# Mutating a minibinder against an archaeal N-acetyltransferase domain

The target is an N-acetyltransferase domain-containing protein from unclassified Candidatus Bathyarchaeota, and the sequence shown may be just one domain of it.

Target: MIVTKKRVNSQILYTILEIGSNETIGKATVTENHHTVRIHTIYIKPEFRGRGYGEKLMKIILEDFGDRPIFLSTHYGGVRFFRKYGFKPEVERSSNYSTLIGMVREP

Starting binder, 89 residues: MNNEKLLEVLSYNINYASAAIEVANVDMSDTEKKLEKVVKKYEELSSQENPDYEELKDLLYEMHKVGEEVQKKTGDPQGSMIQEFINEL

The target site includes strand residues K27, Y43, S73, H75 and L100, with K45 and R49 in loops nearby. The binder meets it mainly through helix 1 and the loop residues N25 and D76.

All structures and changes in binding here are predictions, not measurements. Each mutant alters the binder and is compared with the reference, the best design up to that point.

## E8D, A19M, E22R

Q: What do E8D, A19M and E22R do in helix 1?

A: Predicted binding is reduced, and the mutant has no reliable pose. In the reference, E8 hydrogen-bonds to target S73, A19 rests against target Y43, and E22 forms a salt bridge with target K27. Shorter reach, added bulk or charge repulsion, respectively, could be responsible.

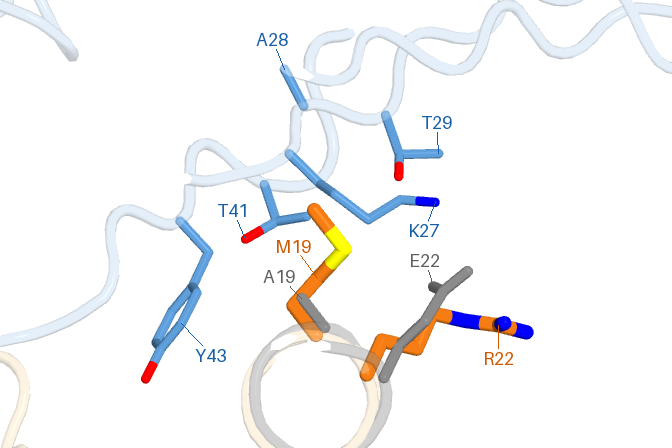
A19M and E22R are overlaid on the reference pose near target K27 and Y43, with old side chains gray, new ones orange and target residues blue. These views use one predicted model apiece and draw its polar contacts as dashes; some don't hold up in repeat predictions, and the text doesn't count them.

## V23M, D76T, E88R

Q: How does V23M fare with D76T and E88R?

A: The mutant scores below the reference and cannot be placed with confidence. V23, in helix 1, nestles among target T24, K27, Y43 and K45, where methionine may be too long. Threonine cannot keep the D76 salt bridge to target R49. E88, in helix 4, has no lasting contact to lose.

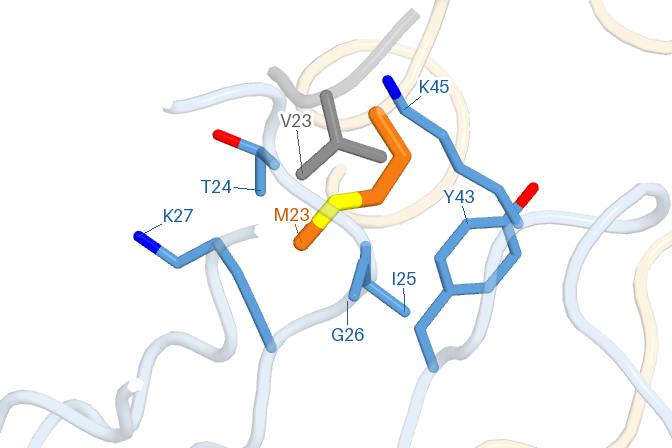
V23M is overlaid on the reference pose beside target T24, K27, Y43 and K45.

## A19R, E22R, A24M

Q: What follows from A19R, E22R and A24M?

A: Predicted affinity is lower, and the binding mode is uncertain. Two arginines arrive near target K27, one replacing its acidic partner, so repulsion is plausible. Binder A24, in a loop, only grazes target K45.

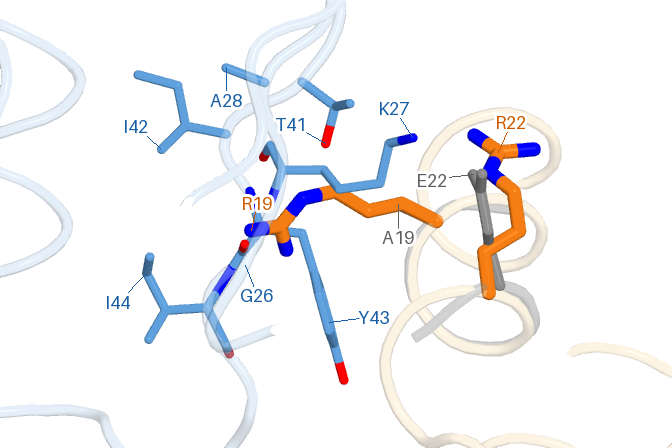
A19R and E22R are superimposed on the reference pose near target K27 and Y43.

## E8A, Y12E, Y16W

Q: Do E8A, Y12E and Y16W suit helix 1?

A: Together they are expected to hurt, and no dependable pose emerges. Alanine cannot make the E8 hydrogen bond to target S73, and glutamate puts a charge where Y12 meets hydrophobic target L100. Tryptophan lacks the hydroxyl of Y16, a residue that hydrogen-bonds to target R49.

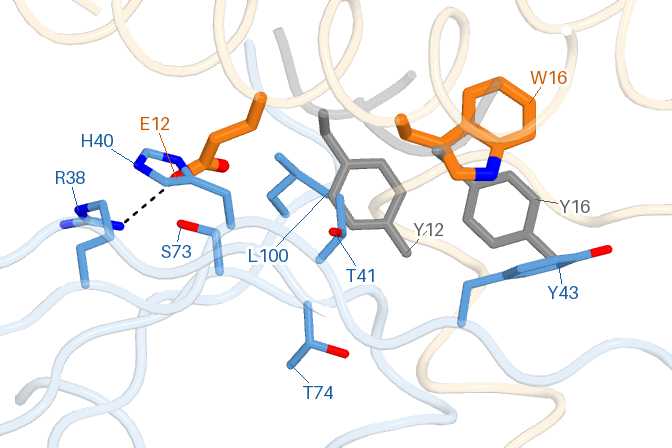
Y12E and Y16W appear with target Y43, S73 and L100.

## V23M, E88K

Q: What happens when V23M is paired with E88K?

A: This is a poorer predicted binder, with an unresolved pose. Since E88 has no stable contact in the reference, suspicion falls on disturbed packing around binder position 23, though neither mutation is tested alone.

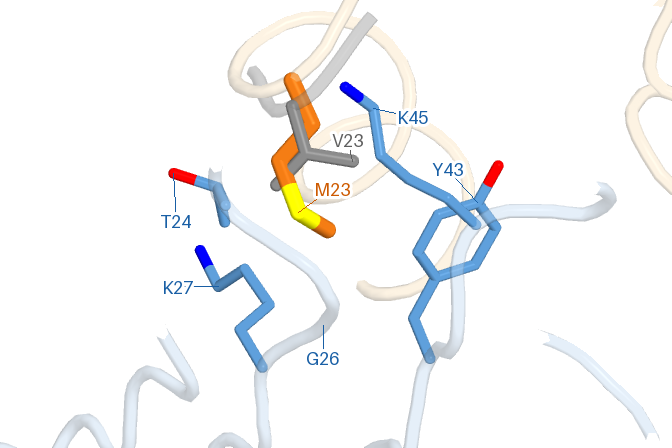
V23M is shown among target T24, K27, Y43 and K45.

## V23M, D76T

Q: And V23M with D76T, leaving E88 alone?

A: Predicted binding is again reduced, with no trustworthy placement, so these two suffice without E88R. Besides pairing with target R49, binder D76 hydrogen-bonds to target Y43 and lies against P46. The mutant thus alters two well-connected positions.

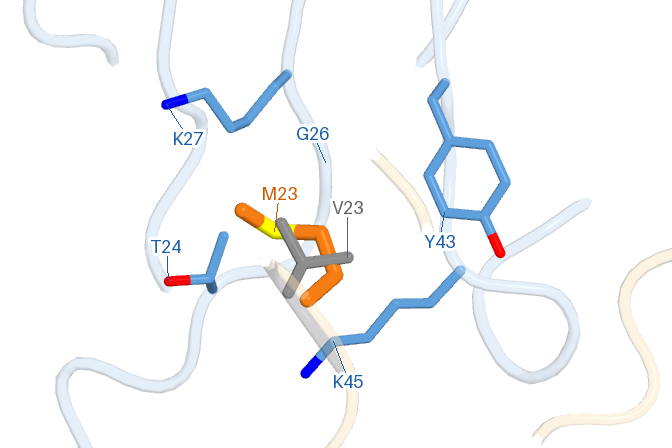
V23M is set onto the reference pose next to target K27, Y43 and K45.

## A20R, A24R, Q78R

Q: How do three arginines, A20R, A24R and Q78R, perform?

A: They score below the reference, leaving the pose in doubt. A20 sits against target Y43, while A24 and Q78 (helix 4) brush target K45 and R49. Long cationic side chains probably suit this basic patch poorly.

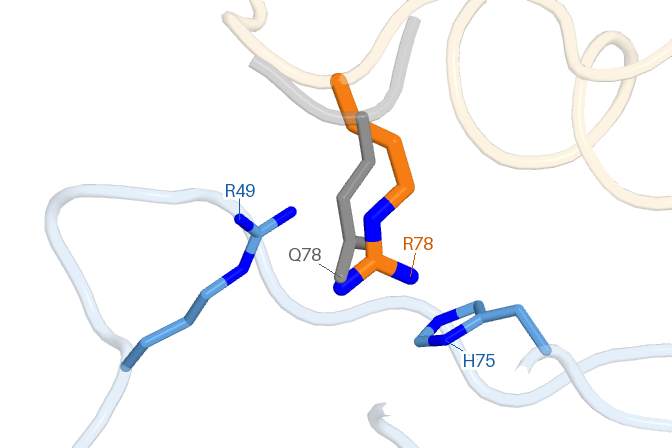
Q78R is drawn with target R49 and H75.

## D76G, F85D

Q: What is the effect of D76G and F85D?

A: Predicted affinity is lower, and the model settles on no clear pose. Glycine removes the side chain that engages target Y43 and R49. F85 makes no persistent contact in this reference, but aspartate there could destabilize helix 4.

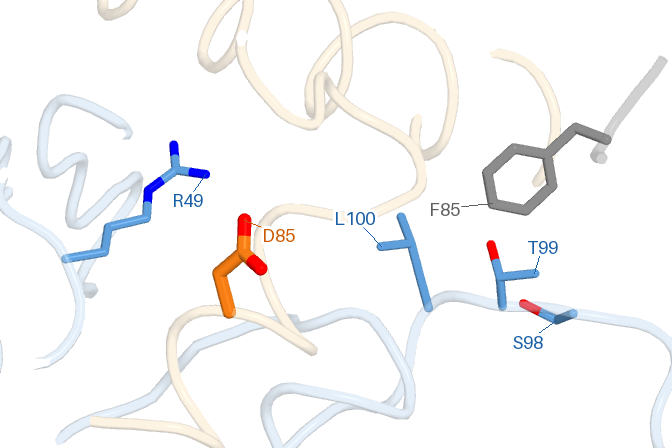
F85D is overlaid on the reference pose near target S98, T99 and L100.

## N15L, E84D, E88L

Q: What about N15L, E84D and E88L?

A: The mutant is a poorer predicted binder and lacks a convincing pose. N15, in helix 1, only skims target H40 and T41, and neither helix 4 glutamate holds a regular contact. These contacts do not explain the result.

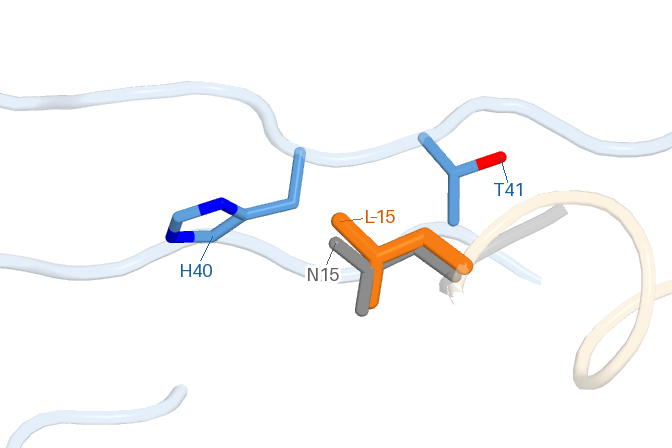
N15L is superimposed on the reference pose beside target H40 and T41.

## N2S, A24Q

Q: What do the loop mutations N2S and A24Q bring?

A: Predicted binding is improved, and this mutant becomes the reference. S2 has no lasting contact, and Q24 only brushes target Y43 and K45. Elsewhere, binder K5 gains a hydrogen bond to the target L100 backbone, F85 packs against L100, and E8 against target S73. Binder N25 loses its hydrogen bond to target K45. The benefit may come from a small shift in how the binder sits.

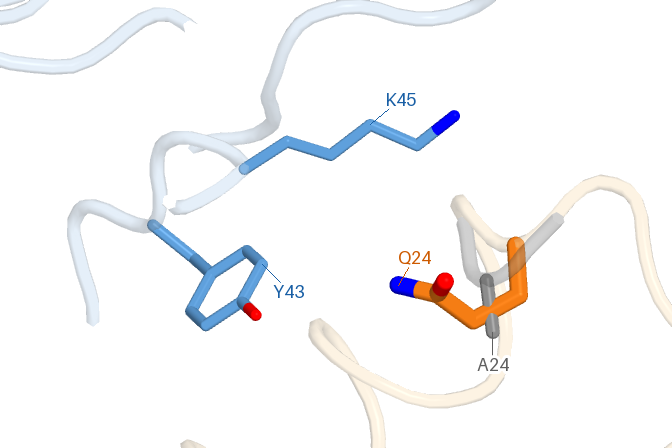
A24Q is shown with target Y43 and K45.

## Y12V, N13L, Q24A

Q: How do Y12V, N13L and the reversion Q24A compare?

A: Predicted affinity is much higher, and all three carry forward. Y12 lay against target S73 and L100, whereas V12 keeps just L100. L13 has no regular target contact, and A24 grazes target K45. Binder N25 regains its bond to K45, E84 hydrogen-bonds to target Y76, and F85 meets target H75, although some packing against target H40, S73 and S98 disappears.

The smaller valine may let helix 4 settle closer, and leucine may stabilize helix 1, but their contributions cannot be separated.

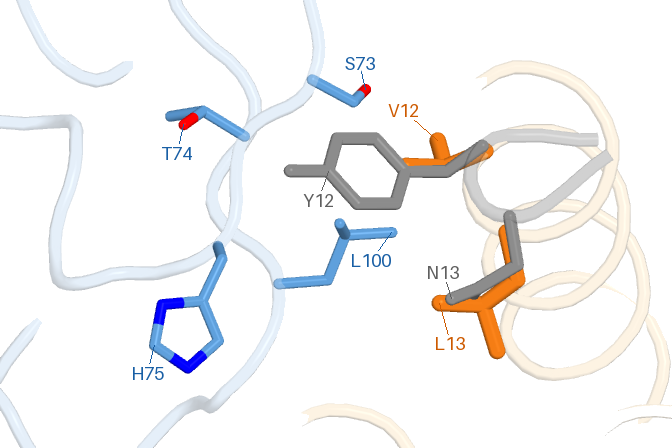
Y12V and N13L appear with target S73, H75 and L100.

## E8R, P77A, E88D

Q: What comes of E8R, P77A and E88D?

A: Predicted binding is greatly reduced, with no reliable pose. Arginine may not reproduce the fit of E8 against target S73 and L100. Binder E88 now hydrogen-bonds to target T99, which aspartate may not reach. Loop residue P77 scarcely meets target R49.

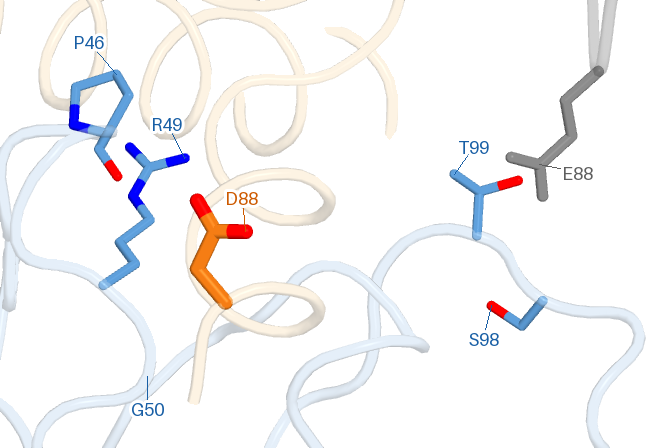
E88D is overlaid on the reference pose near target S98 and T99.

## V9Y, V23D, A24E

Q: Where do V9Y, V23D and A24E lead?

A: The mutant scores far below the reference and adopts a different pose. Y9 keeps the contact with target L100, but D23 abandons the valine's niche to touch target F81 and form a salt bridge with target K84. E24 pairs with target R80. These new charge pairs apparently cannot make up for the original fit.

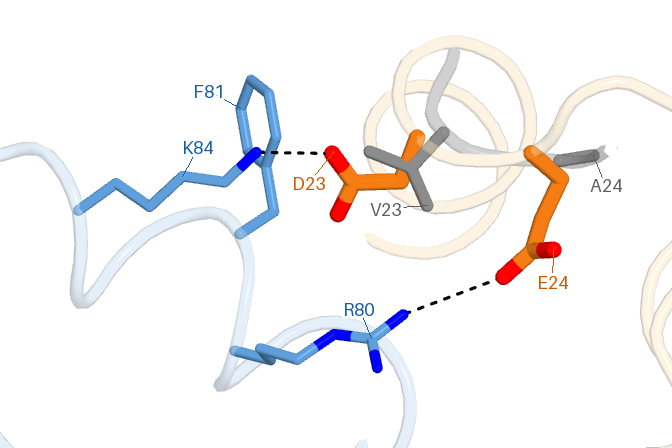
V23D and A24E are shown near target R80, F81 and K84, with the old binder laid onto the new pose.

## E32K, Y53R, H64K

Q: What do E32K in helix 2 and Y53R and H64K in helix 3 do?

A: They are expected to help, and the mutant is the new reference. None has a sustained target contact before or after, so contacts offer no explanation. An effect on the binder's fold or overall charge is possible.

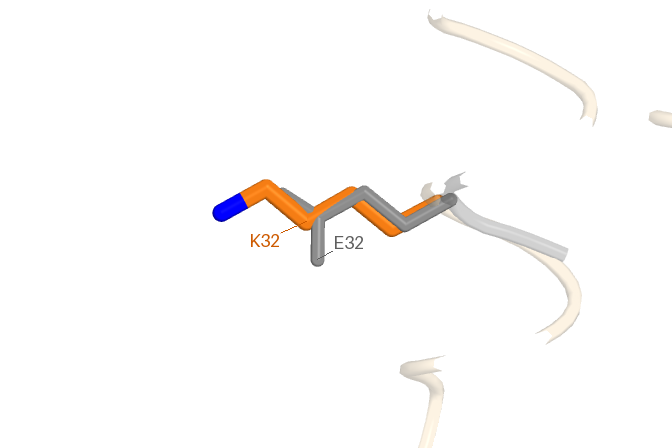
E32K is shown with no target residue close enough to draw.

## E8D, N25A, E84A

Q: How does the binder respond to E8D, N25A and E84A?

A: It becomes a much poorer predicted binder, with uncertain placement. The alanines remove side chains that hydrogen-bond in the reference: N25 to target E23 and K45, and E84 to target H75 and Y76. D8 may also fall short of target S73.

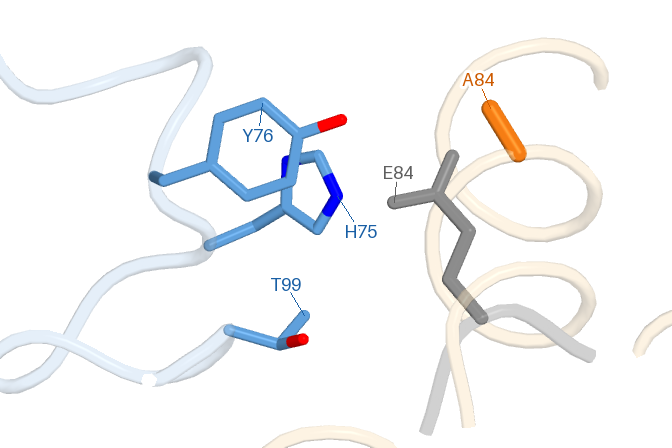
E84A is set onto the reference pose beside target H75, Y76 and T99.

## A19S, E22D, D76G

Q: What results from A19S, E22D and D76G?

A: Predicted affinity is far lower, and no pose is well supported. Serine adds polarity against target Y43, aspartate shortens the reach to target K27, and glycine forfeits the salt bridge to target R49. Any of these could contribute.

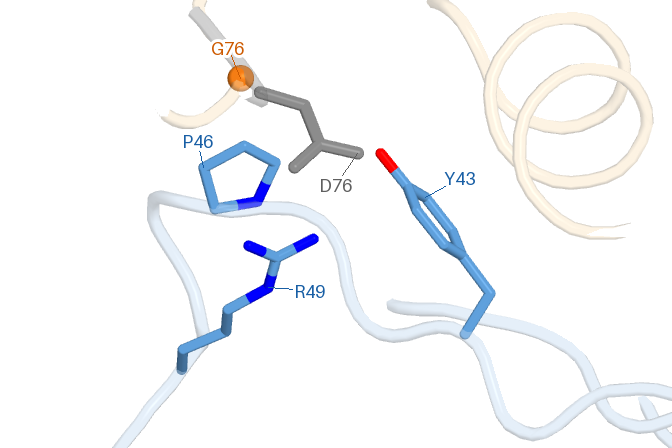
D76G is overlaid on the reference pose near target Y43, P46 and R49.

## N15E, N25I, D76V

Q: How does N15E combine with N25I and D76V?

A: The mutant scores well below the reference, with no dependable binding mode. Isoleucine and valine cannot supply the side-chain hydrogen bonds of N25 and D76, which probably matters more than adding a charge near target H40.

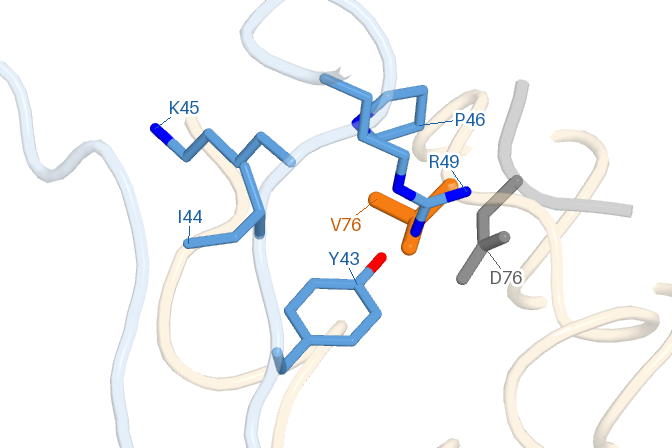
D76V is superimposed on the reference pose beside target Y43, P46 and R49.

## Y16I, E22D, E88K

Q: What do Y16I, E22D and E88K change?

A: They are expected to hurt greatly, and the pose is unresolved. Isoleucine removes an aromatic ring from beside target Y43, and D22 may strain to reach target K27. Lysine cannot accept hydrogen bonds from target T99 as E88 can.

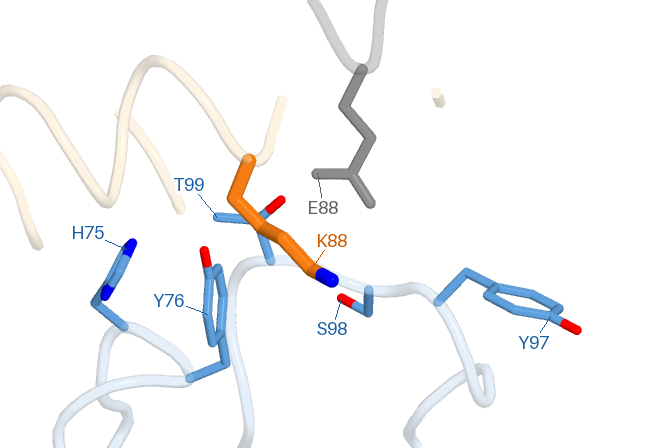
E88K is overlaid on the reference pose near target Y97, S98 and T99.

## What the predictions favor

The best design carries N2S, Y12V, N13L, E32K, Y53R and H64K. It is a far better predicted binder than the start, with a confidently modelled interface.

Final binder: MSNEKLLEVLSVLINYASAAIEVANVDMSDTKKKLEKVVKKYEELSSQENPDREELKDLLYEMKKVGEEVQKKTGDPQGSMIQEFINEL

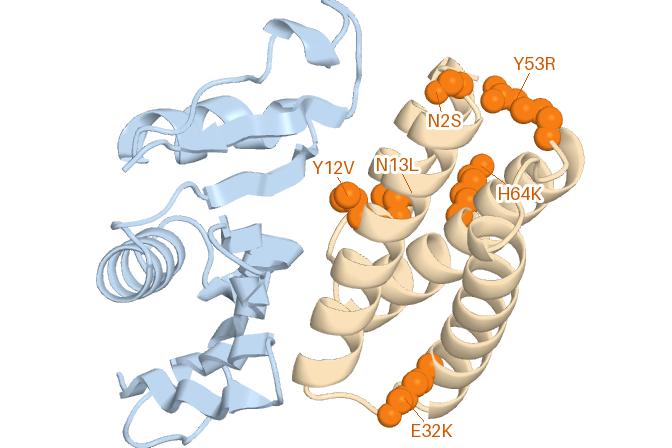
The whole final complex shows the target in pale blue, the binder in pale orange and side chains that differ from the start as orange spheres.

Because mutations come in groups, preferences at single positions are inferences. The predictions favor hydrophobic packing at two places: binder V9, V12 and F85 around target L100, and binder Y16, small A19 and A20, and compact V23 around target Y43. Binder M81 and F85 also cover target H75.

Around that packing, they favor acids opposite basic residues, with binder E22 facing target K27 and binder D76 facing target R49. Hydrogen bonds link binder K5 to the target L100 backbone, E8 to target S73, N25 to target E23 and K45, E84 to target H75 and Y76, and E88 to target T99.

The predictions argue against arginines near the target's basic patch, methionine or aspartate at binder position 23, shortening the interface glutamates, and stripping the polar groups from binder N25 or D76.